Designing a minibinder against a GLPGLI family protein

Target, a GLPGLI family protein from Flavobacteriaceae: MRNSISLFILALFCNITFAQMESYPKGGYANLQEVFDKTPSSEFNVEIERRSKGKIKMVAGNDYQLNPIDKLVKNKFLKNELYAYSDGSILLLNCKKYEIQFWYSKIEAENDNYFVFRAGLPSNFERYGLEASNLPYMFGGIISGISAAKRALIRLPYILDKKSEEVYIVSEEDILEYIGDNKDLKEKYVNEPQKGDVDILMRYLIEWVNSSN

Starting binder: SEERFEQYQDEHAAVAQKITDIMLKSDGGNPTEEEIKEILKYLRQLVKIIIKYGENLELMIEDLLDVIDVIL

Predicted starting complex, target first:
């Protein structure tokens, strides 16, 4: 009895946390404008694969992969050309389009101004303002001193600015530029023991994005 | 047996990381012809390690399929 009530309350809380995501029709989106317009131009069946840590450690890439189910769509189209996909419930963004390795990330929150998601290290560090001389000390530690498998598992917070259509990393150094206009969130964040942890950063970004609407 | 399994894991990880590094540096997960040749070299080394330690063939097939998926 108690476990069923606790699970019900937790499920309601989780649903509230994601209730501010807009509904995106099922289909393939060729570009960001189709996402804004909610007019997917492609209909095909795909399997959404939540990629295992083992697979990511071996070959890299982001957390979600799309696999063809029927002959209407090819693997290389899903990997290289499609911009976004929705199954009617979640919205997946093709990280290759922003030089963040390959495959897809789930949009975890949005408002009128932003999409928020987590993804791996960029393929193009210069695009994201990450100079090679600074890499050893970025993201709370020495990146160049860890194995390729561990680097493949790193996840960072990203935002897509809907007006500029640009994507930015939101590290510990950056987050106050976003949440700082919310005094309660700023105060709670500066007191976090693990300010650079991706789960912490994402939680504050999501709460900020949700409260800004 | 436990000591032997740890040796297998160390040797496997040391080679597998080279494939991972190539994929991290590749253009959108699309390795060049030269990168594919290098990946195949390391995949051959992984097969030799699996054979050396007599490890489960099913795990080897899954790793092979994951690498083939990124090449194709």
């Amino acid at each position: 009895m108690r476990n069923s009530i606790s699970l019900f309350i937790l499920a309601l809380f989780c649903n509230i946390t994601f209730a501010q995501m807009e509904s995106y029709p099922k289909g393939g989106y060729a570009n960001l404008q189709e996402v804004f317009d909610k007019t997917p131009s492609s209909e095909f069946n795909v399997e959404i694969e939540r990629r295992s840590k083992g697979k990511i450690k071996m070959v890299a890439g982001n957390d979600y992969q799309l696999n063809p189910i029927d002959k209407l769509v090819k693997n290389k189209f899903l990997k290289n050309e499609l911009y976004a996909y929705s199954d009617g419930s979640i919205l997946l963004l093709n990280c290759k389009k922003y030089e963040i390795q390959f495959w897809y990330s789930k949009i975890e929150a949005e408002n009128d101004n932003y999409f928020v998601f987590r993804a791996g290290l960029p393929s193009n560090f210069e695009r994201y303002g990450l100079e090679a001389s600074n890499l050893p000390y970025m993201f709370g530690g020495i990146i160049s001193g860890i194995s390729a498998a561990k680097r493949a598992l790193i996840r960072l917070p990203y935002i897509l600015d809907k007006k500029s259509e640009e994507v930015y990393i939101v590290s510990e150094e950056d987050i106050l530029e976003y949440i700082g206009d919310n005094k309660d969130l700023k105060e709670k964040y500066v007191n976090e023991p693990q300010k650079g942890d991706v789960d912490i950063l994402m939680r504050y970004l999501i709460e900020w994005v949700n409260s800004s609407n | 047996s436990e000591e032997r399994f740890e040796q297998y894991q160390d040797e496997h990880a040391a080679v597998a990381q080279k494939i991972t590094d190539i994929m991290l540096k590749s253009d959108g997960g699309n390795p060049t012809e030269e990168e594919i040749k290098e990946i195949l070299k390391y995949l051959r080394q992984l097969v030799k390690i699996i054979i050396k330690y007599g490890e489960n063939l099913e795990l080897m097939i899954e790793d092979l399929l994951d690498v083939i998926d990124v090449i194709l």

All structures here were modelled, and every effect on binding is a prediction drawn from them rather than a measurement.

1. Gly28Pro in the binder was predicted to be severely damaging, and the starting design remained the running best. Gly28, in the loop after helix 1, had only grazed the target around Lys79, Lys96 and Phe102. With proline there, the binder could not be placed reliably. Proline's ring restricts the backbone, so it may have denied the loop a shape it needed.

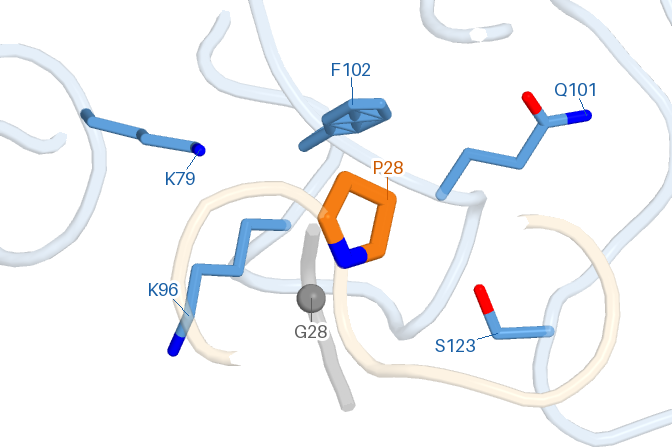
Gly28Pro laid onto the earlier design's pose near target Lys79, Lys96, Gln101, Phe102 and Ser123, with the old residue gray, the new one orange and target residues blue. The close-ups each come from a single predicted structure, whose polar contacts are dashed; the description keeps to bonds found in a majority of the models.

2. Ala14Lys and Thr20Asn, both in helix 1, made the modelled interaction stronger, and this variant became the running best. Position 14 had no lasting target contact before or after. Thr20 had hydrogen-bonded to the backbone of target Lys57 and Met58, while Asn20 bonded to the backbone from Ile56 through Met58 and rested against Ala60. An amide can both donate and accept hydrogen bonds, which suits exposed backbone, so Asn20 was the likelier contributor, though it was not tested alone. The gain came despite binder Asp21 losing its salt bridge to target Arg151.

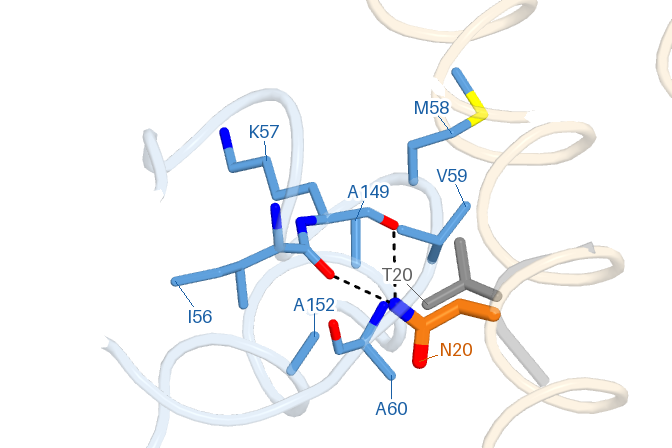
Thr20Asn beside target residues Ile56 through Ala60, Ala149 and Ala152.

3. Leu40Ile, Met60Leu and Asp63Val together were inferior by the score and were dropped. Binder positions 40, in helix 2, and 60, in helix 3, stayed off the interface. Val63, also in helix 3, lay against target Met58 as the aspartate had, while binder Asp69 lost contact with target Lys55. Valine and isoleucine branch close to the backbone and may have suited these helices less well, but the contacts did not single out a cause.

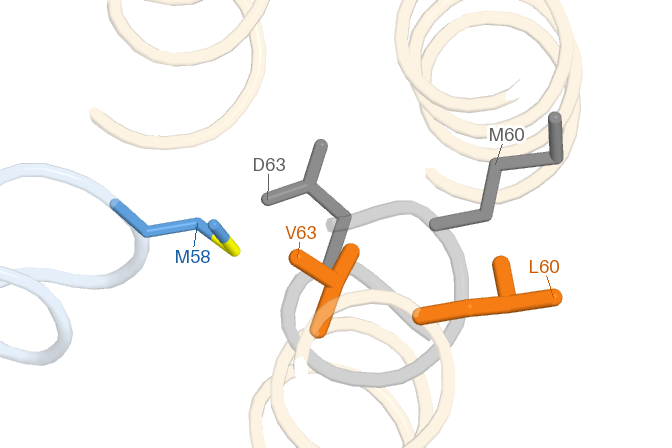
Asp63Val and Met60Leu, shown with target Met58.

4. His12Phe was predicted to be beneficial and joined the running best. The helix 1 histidine had scarcely reached target Met58, whereas phenylalanine settled against it, plausibly because a nonpolar ring pairs well with methionine's flexible, sulfur-containing side chain. The binder also shifted: its Tyr8 and Gln9 reached Met58, and its Asp10 hydrogen-bonded to target Ser147. In exchange, binder Ala16 left Met58 and Asn20 gave up its bonds to target Ile56 and Lys57.

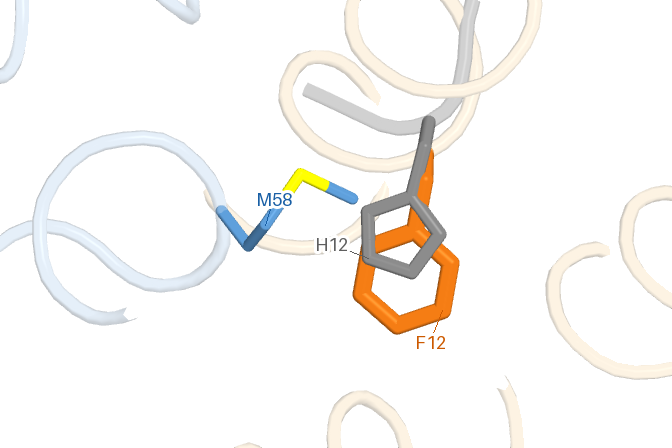
His12Phe next to target Met58, with the old binder laid onto the new pose.

5. The variant with Lys25Phe, Ile36Leu and Glu55Asp was superior by the score, and all three were carried forward. Lys25, in helix 1, had made no persistent contact, but Phe25 lay across target Glu99, Ser123 and Asn124. Even polar loop residues offer carbon surface for a flat ring to cover. Binder positions 36, in helix 2, and 55, in a loop, remained away from the target. That pointed to Phe25 as the source of the gain, without isolating it.

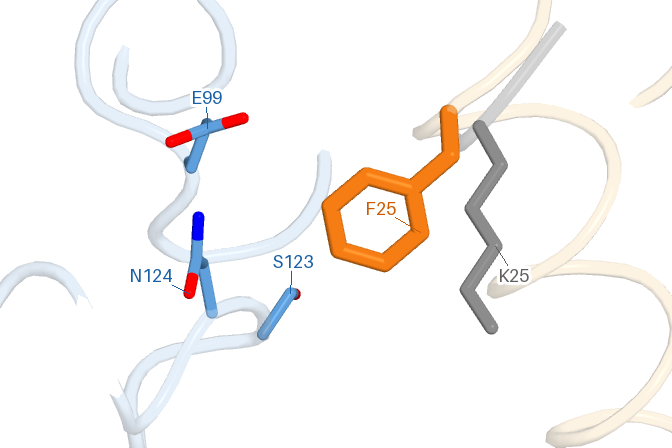
Lys25Phe with target Glu99, Ser123 and Asn124.

6. Val70Ile, near the end of helix 3, was predicted to be neutral and was not kept. Both residues touched target Phe102 and hydrogen-bonded to Lys79 through their own backbone. The longer isoleucine also reached target Trp103, but binder Asp69 lost its backbone bond to target Asn75, so the two changes may have cancelled.

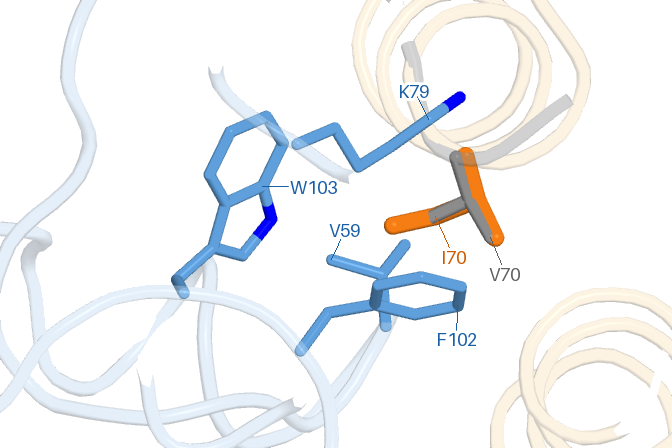
Val70Ile among target Val59, Lys79, Phe102 and Trp103.

7. With Ala13His and Gly28Asp, the modelled interaction stayed about the same, as did the running best. In helix 1, His13 kept alanine's contacts with target Ala148 and Ala149 and added hydrogen bonds to the backbone of Lys57 and Ala148. However, binder Asp10 lost target Ser147 and Gln17 lost its bond to Ala148, suggesting that bonds had mostly been traded. Asp28 stayed at the fringe of the interface, and its acceptance suggested that the loop did not strictly need glycine.

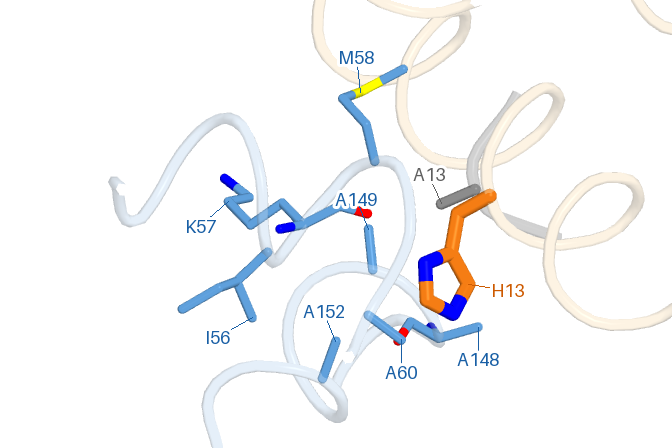
Ala13His between target Ile56, Lys57, Met58 and Ala60 and target Ala148, Ala149 and Ala152.

8. Leu24Ile was predicted to be tolerated, with no gain to carry forward. The helix 1 leucine sat against target Lys96, Gln101 and Phe102, and isoleucine retained the last two. A hydrophobic side chain of the same size apparently served equally well without reaching Lys96.

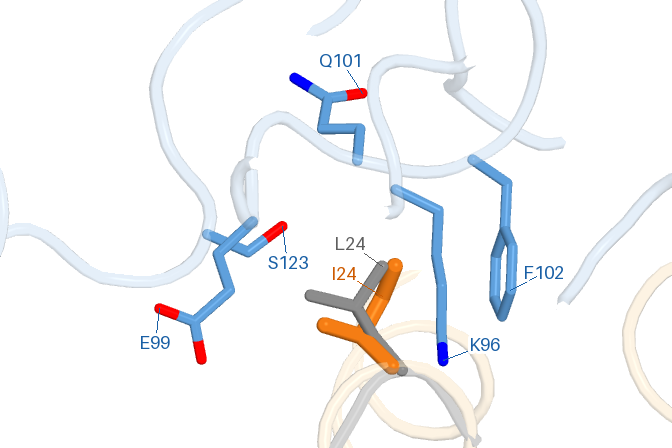
Leu24Ile facing target Lys96, Glu99, Gln101, Phe102 and Ser123.

9. Gln9Asn, Met23Leu and Val70Ala made the modelled interaction much weaker, and the variant was discarded. In helix 1, Asn9 still met target Met58 and Leu23 still met Phe102. Ala70 kept its backbone bond to target Lys79 but no longer reached Phe102. Binder Tyr8 also left target Met58, and Asp66 lost its salt bridge to target Lys55. Uncovering part of the Phe102 ring was a plausible cost, though any of the three replacements could have contributed.

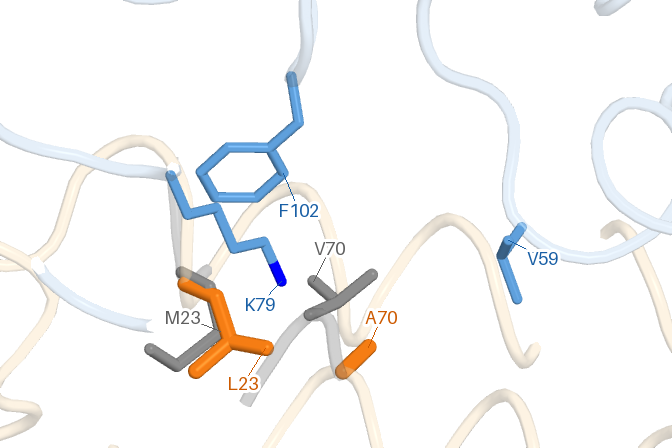
Val70Ala and Met23Leu with target Val59, Lys79 and Phe102.

10. Lys14Glu with Asp69Asn scored about level with the running best, which stayed in place. Glu14 leaned on target Ala148, which lysine had only brushed. In helix 3, Asn69 preserved the backbone bonds to target Asn75 and Lys79 and added a side-chain bond to Asn75. Neither original charge seemed essential, and the extra bond may have been worth little where water could compete for it.

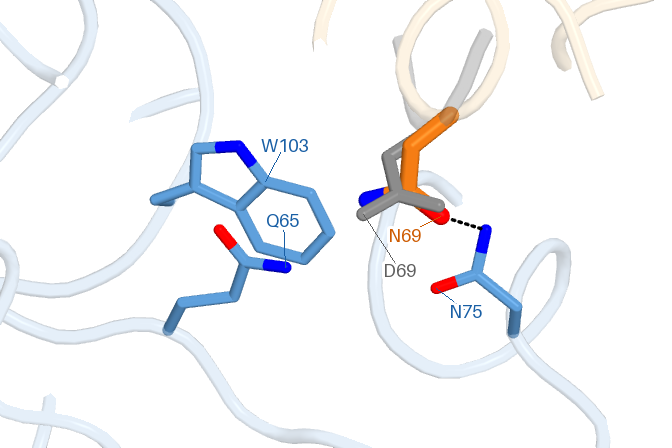
Asp69Asn near target Gln65, Asn75 and Trp103.

11. Leu24Ala was predicted to be strongly deleterious and was rejected. Where leucine had rested firmly on target Lys96, Gln101 and Phe102, alanine made only glancing contacts, and binder Asp10 also lost target Ser147. This replacement came alone, making it good evidence that position 24 needed bulk, probably to bury the Phe102 ring and the carbon atoms of its neighbours.

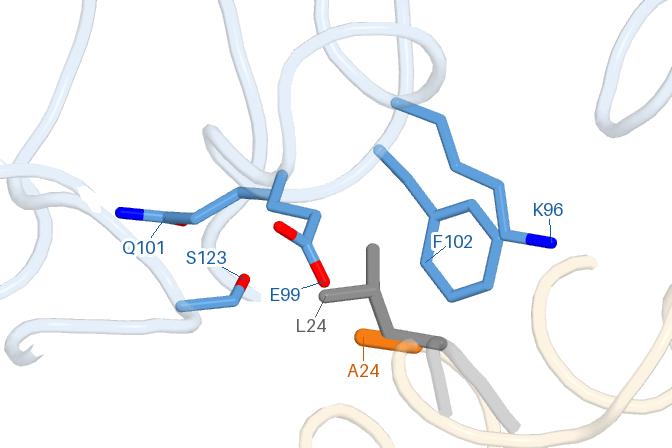
Leu24Ala opposite target Lys96, Glu99, Gln101, Phe102 and Ser123.

12. The pair Gly29Leu and Asp63Asn was predicted to be neutral, so neither was adopted. In the binder's loop, Leu29 gained contact with target Asn80 and Glu81, where glycine had been peripheral. Asn63 stayed against target Met58, while binder Asp69 lost its backbone bond to target Lys79. Leucine may have earned little beside such polar partners.

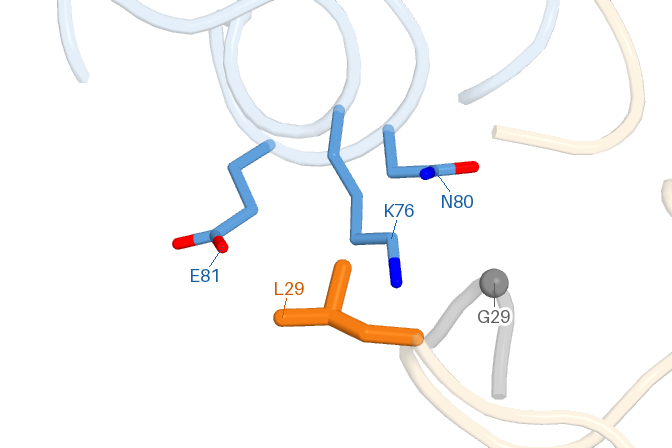
Gly29Leu alongside target Lys76, Asn80 and Glu81.

13. Combining Leu24Glu with Asp66Gln was predicted to be damaging, and the running best was retained. Glu24 kept leucine's contacts and added hydrogen bonds to target Ser123 and the Gln101 backbone. Gln66, in helix 3, still touched target Lys55 and Val59 but, being uncharged, could not form the salt bridge to Lys55. Partly burying a carboxylate beside Phe102 may have cost more than the new bonds repaid, although the lost ion pair could also have been responsible.

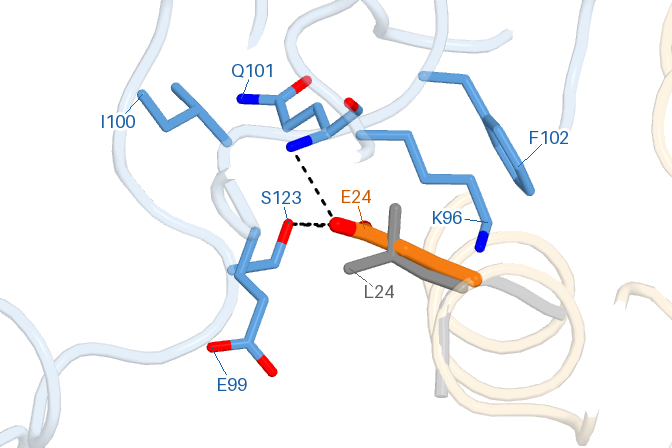
Leu24Glu with target Lys96, Glu99, Ile100, Gln101, Phe102 and Ser123.

14. Asp63Gln left the modelled interaction essentially unchanged and was set aside. Glutamine met target Met58 just as aspartate had, while binder Asp66 slipped away from target Val59. Together with the asparagine result, this suggested that position 63 accepted polar side chains with or without a charge.

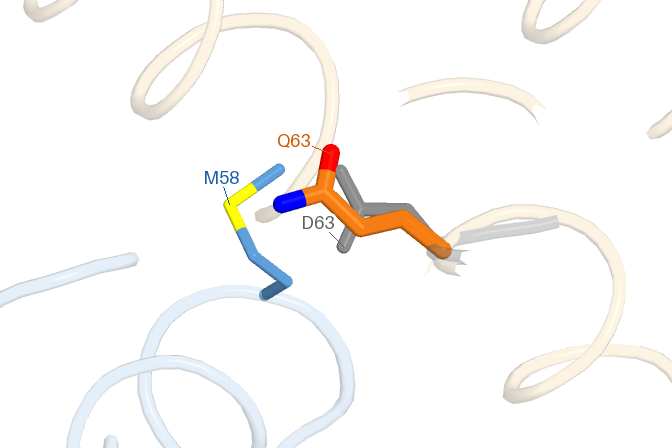
Asp63Gln beside target Met58.

15. Phe12Pro plus Lys14Glu was far inferior by the score and was not pursued. No dependable binding pose emerged, so new contacts could not be assigned. Since Glu14 had been tolerated in variant 10, proline was the likely cause. It removed the ring that covered target Met58 and, lacking a backbone NH, probably disrupted helix 1.

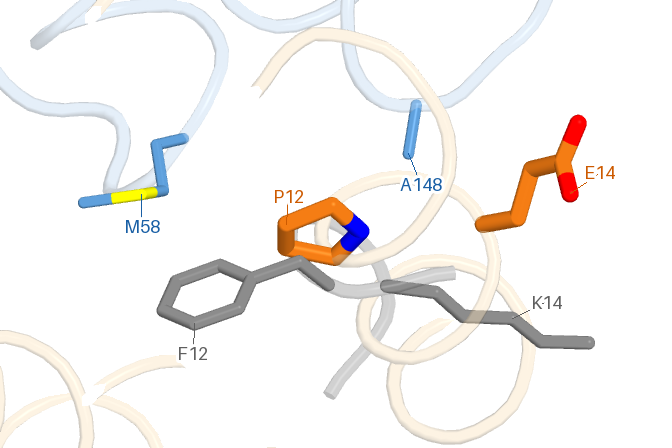
Phe12Pro and Lys14Glu, shown with target Met58 and Ala148.

16. Leu24Phe and Ile71Leu were predicted to be tolerated but did not displace the running best. Phe24 kept leucine's three partners and extended to target Glu99 and Ser123, while position 71, near the binder's end, stayed marginal to target Lys79. Binder Gln17 gained contacts with target Lys57, Val59 and Ala60, but the binder lost its Tyr8 contact with Met58, Asn20 bond to Val59 and Asp66 salt bridge to Lys55. The larger ring seemed to fit, with gains and losses roughly balanced.

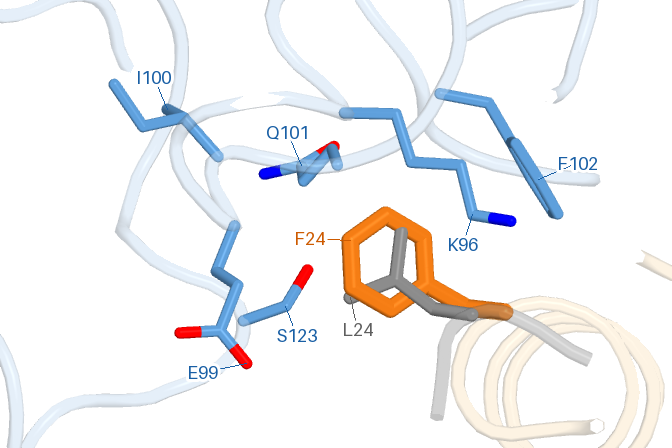
Leu24Phe against target Lys96, Glu99, Ile100, Gln101, Phe102 and Ser123.

The best design overall was variant 5, which was far superior to the start by the score and had a confidently modelled interface. It carried His12Phe, Ala14Lys, Thr20Asn, Lys25Phe, Ile36Leu and Glu55Asp.

Final binder: SEERFEQYQDEFAKVAQKINDIMLFSDGGNPTEEELKEILKYLRQLVKIIIKYGDNLELMIEDLLDVIDVIL

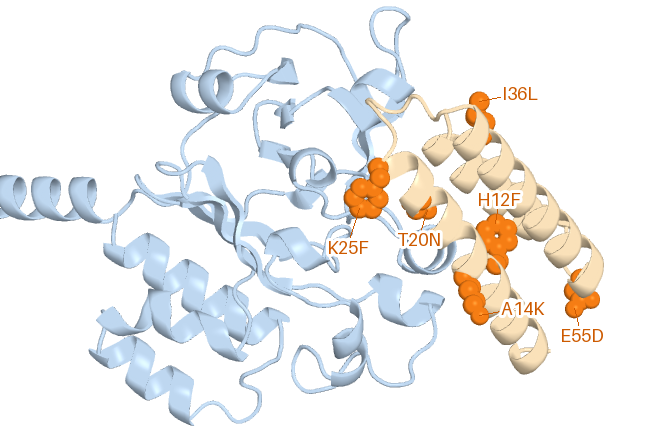
The whole final complex, with the target pale blue, the binder pale orange and side chains that differ from the start as orange spheres.

The predictions favored a binder that covered two hydrophobic residues of the target. At Met58, they favored phenylalanine at binder position 12, flanked by Tyr8, Gln9 and a polar residue at 63. At Phe102, they favored a sizeable hydrophobic residue at binder position 24 (leucine, isoleucine or phenylalanine), supported by Met23 and by valine or isoleucine at 70.

Phe25 over target Glu99, Ser123 and Asn124, and Asn20 bonding to the target backbone, finally at Val59, also appeared favorable, though each arrived with other replacements. Binder Asp66 paired with target Lys55 in the best design, but one variant lost that salt bridge without a net penalty.

The predictions argued against alanine at binder position 24 and proline at 28 or, very probably, 12. Less certainly, they disfavored a charge at 24, alanine at 70 and valine at 63. Extra hydrogen bonds or contacts at binder positions 13, 29 and 69 brought no net predicted gain in the combinations tried.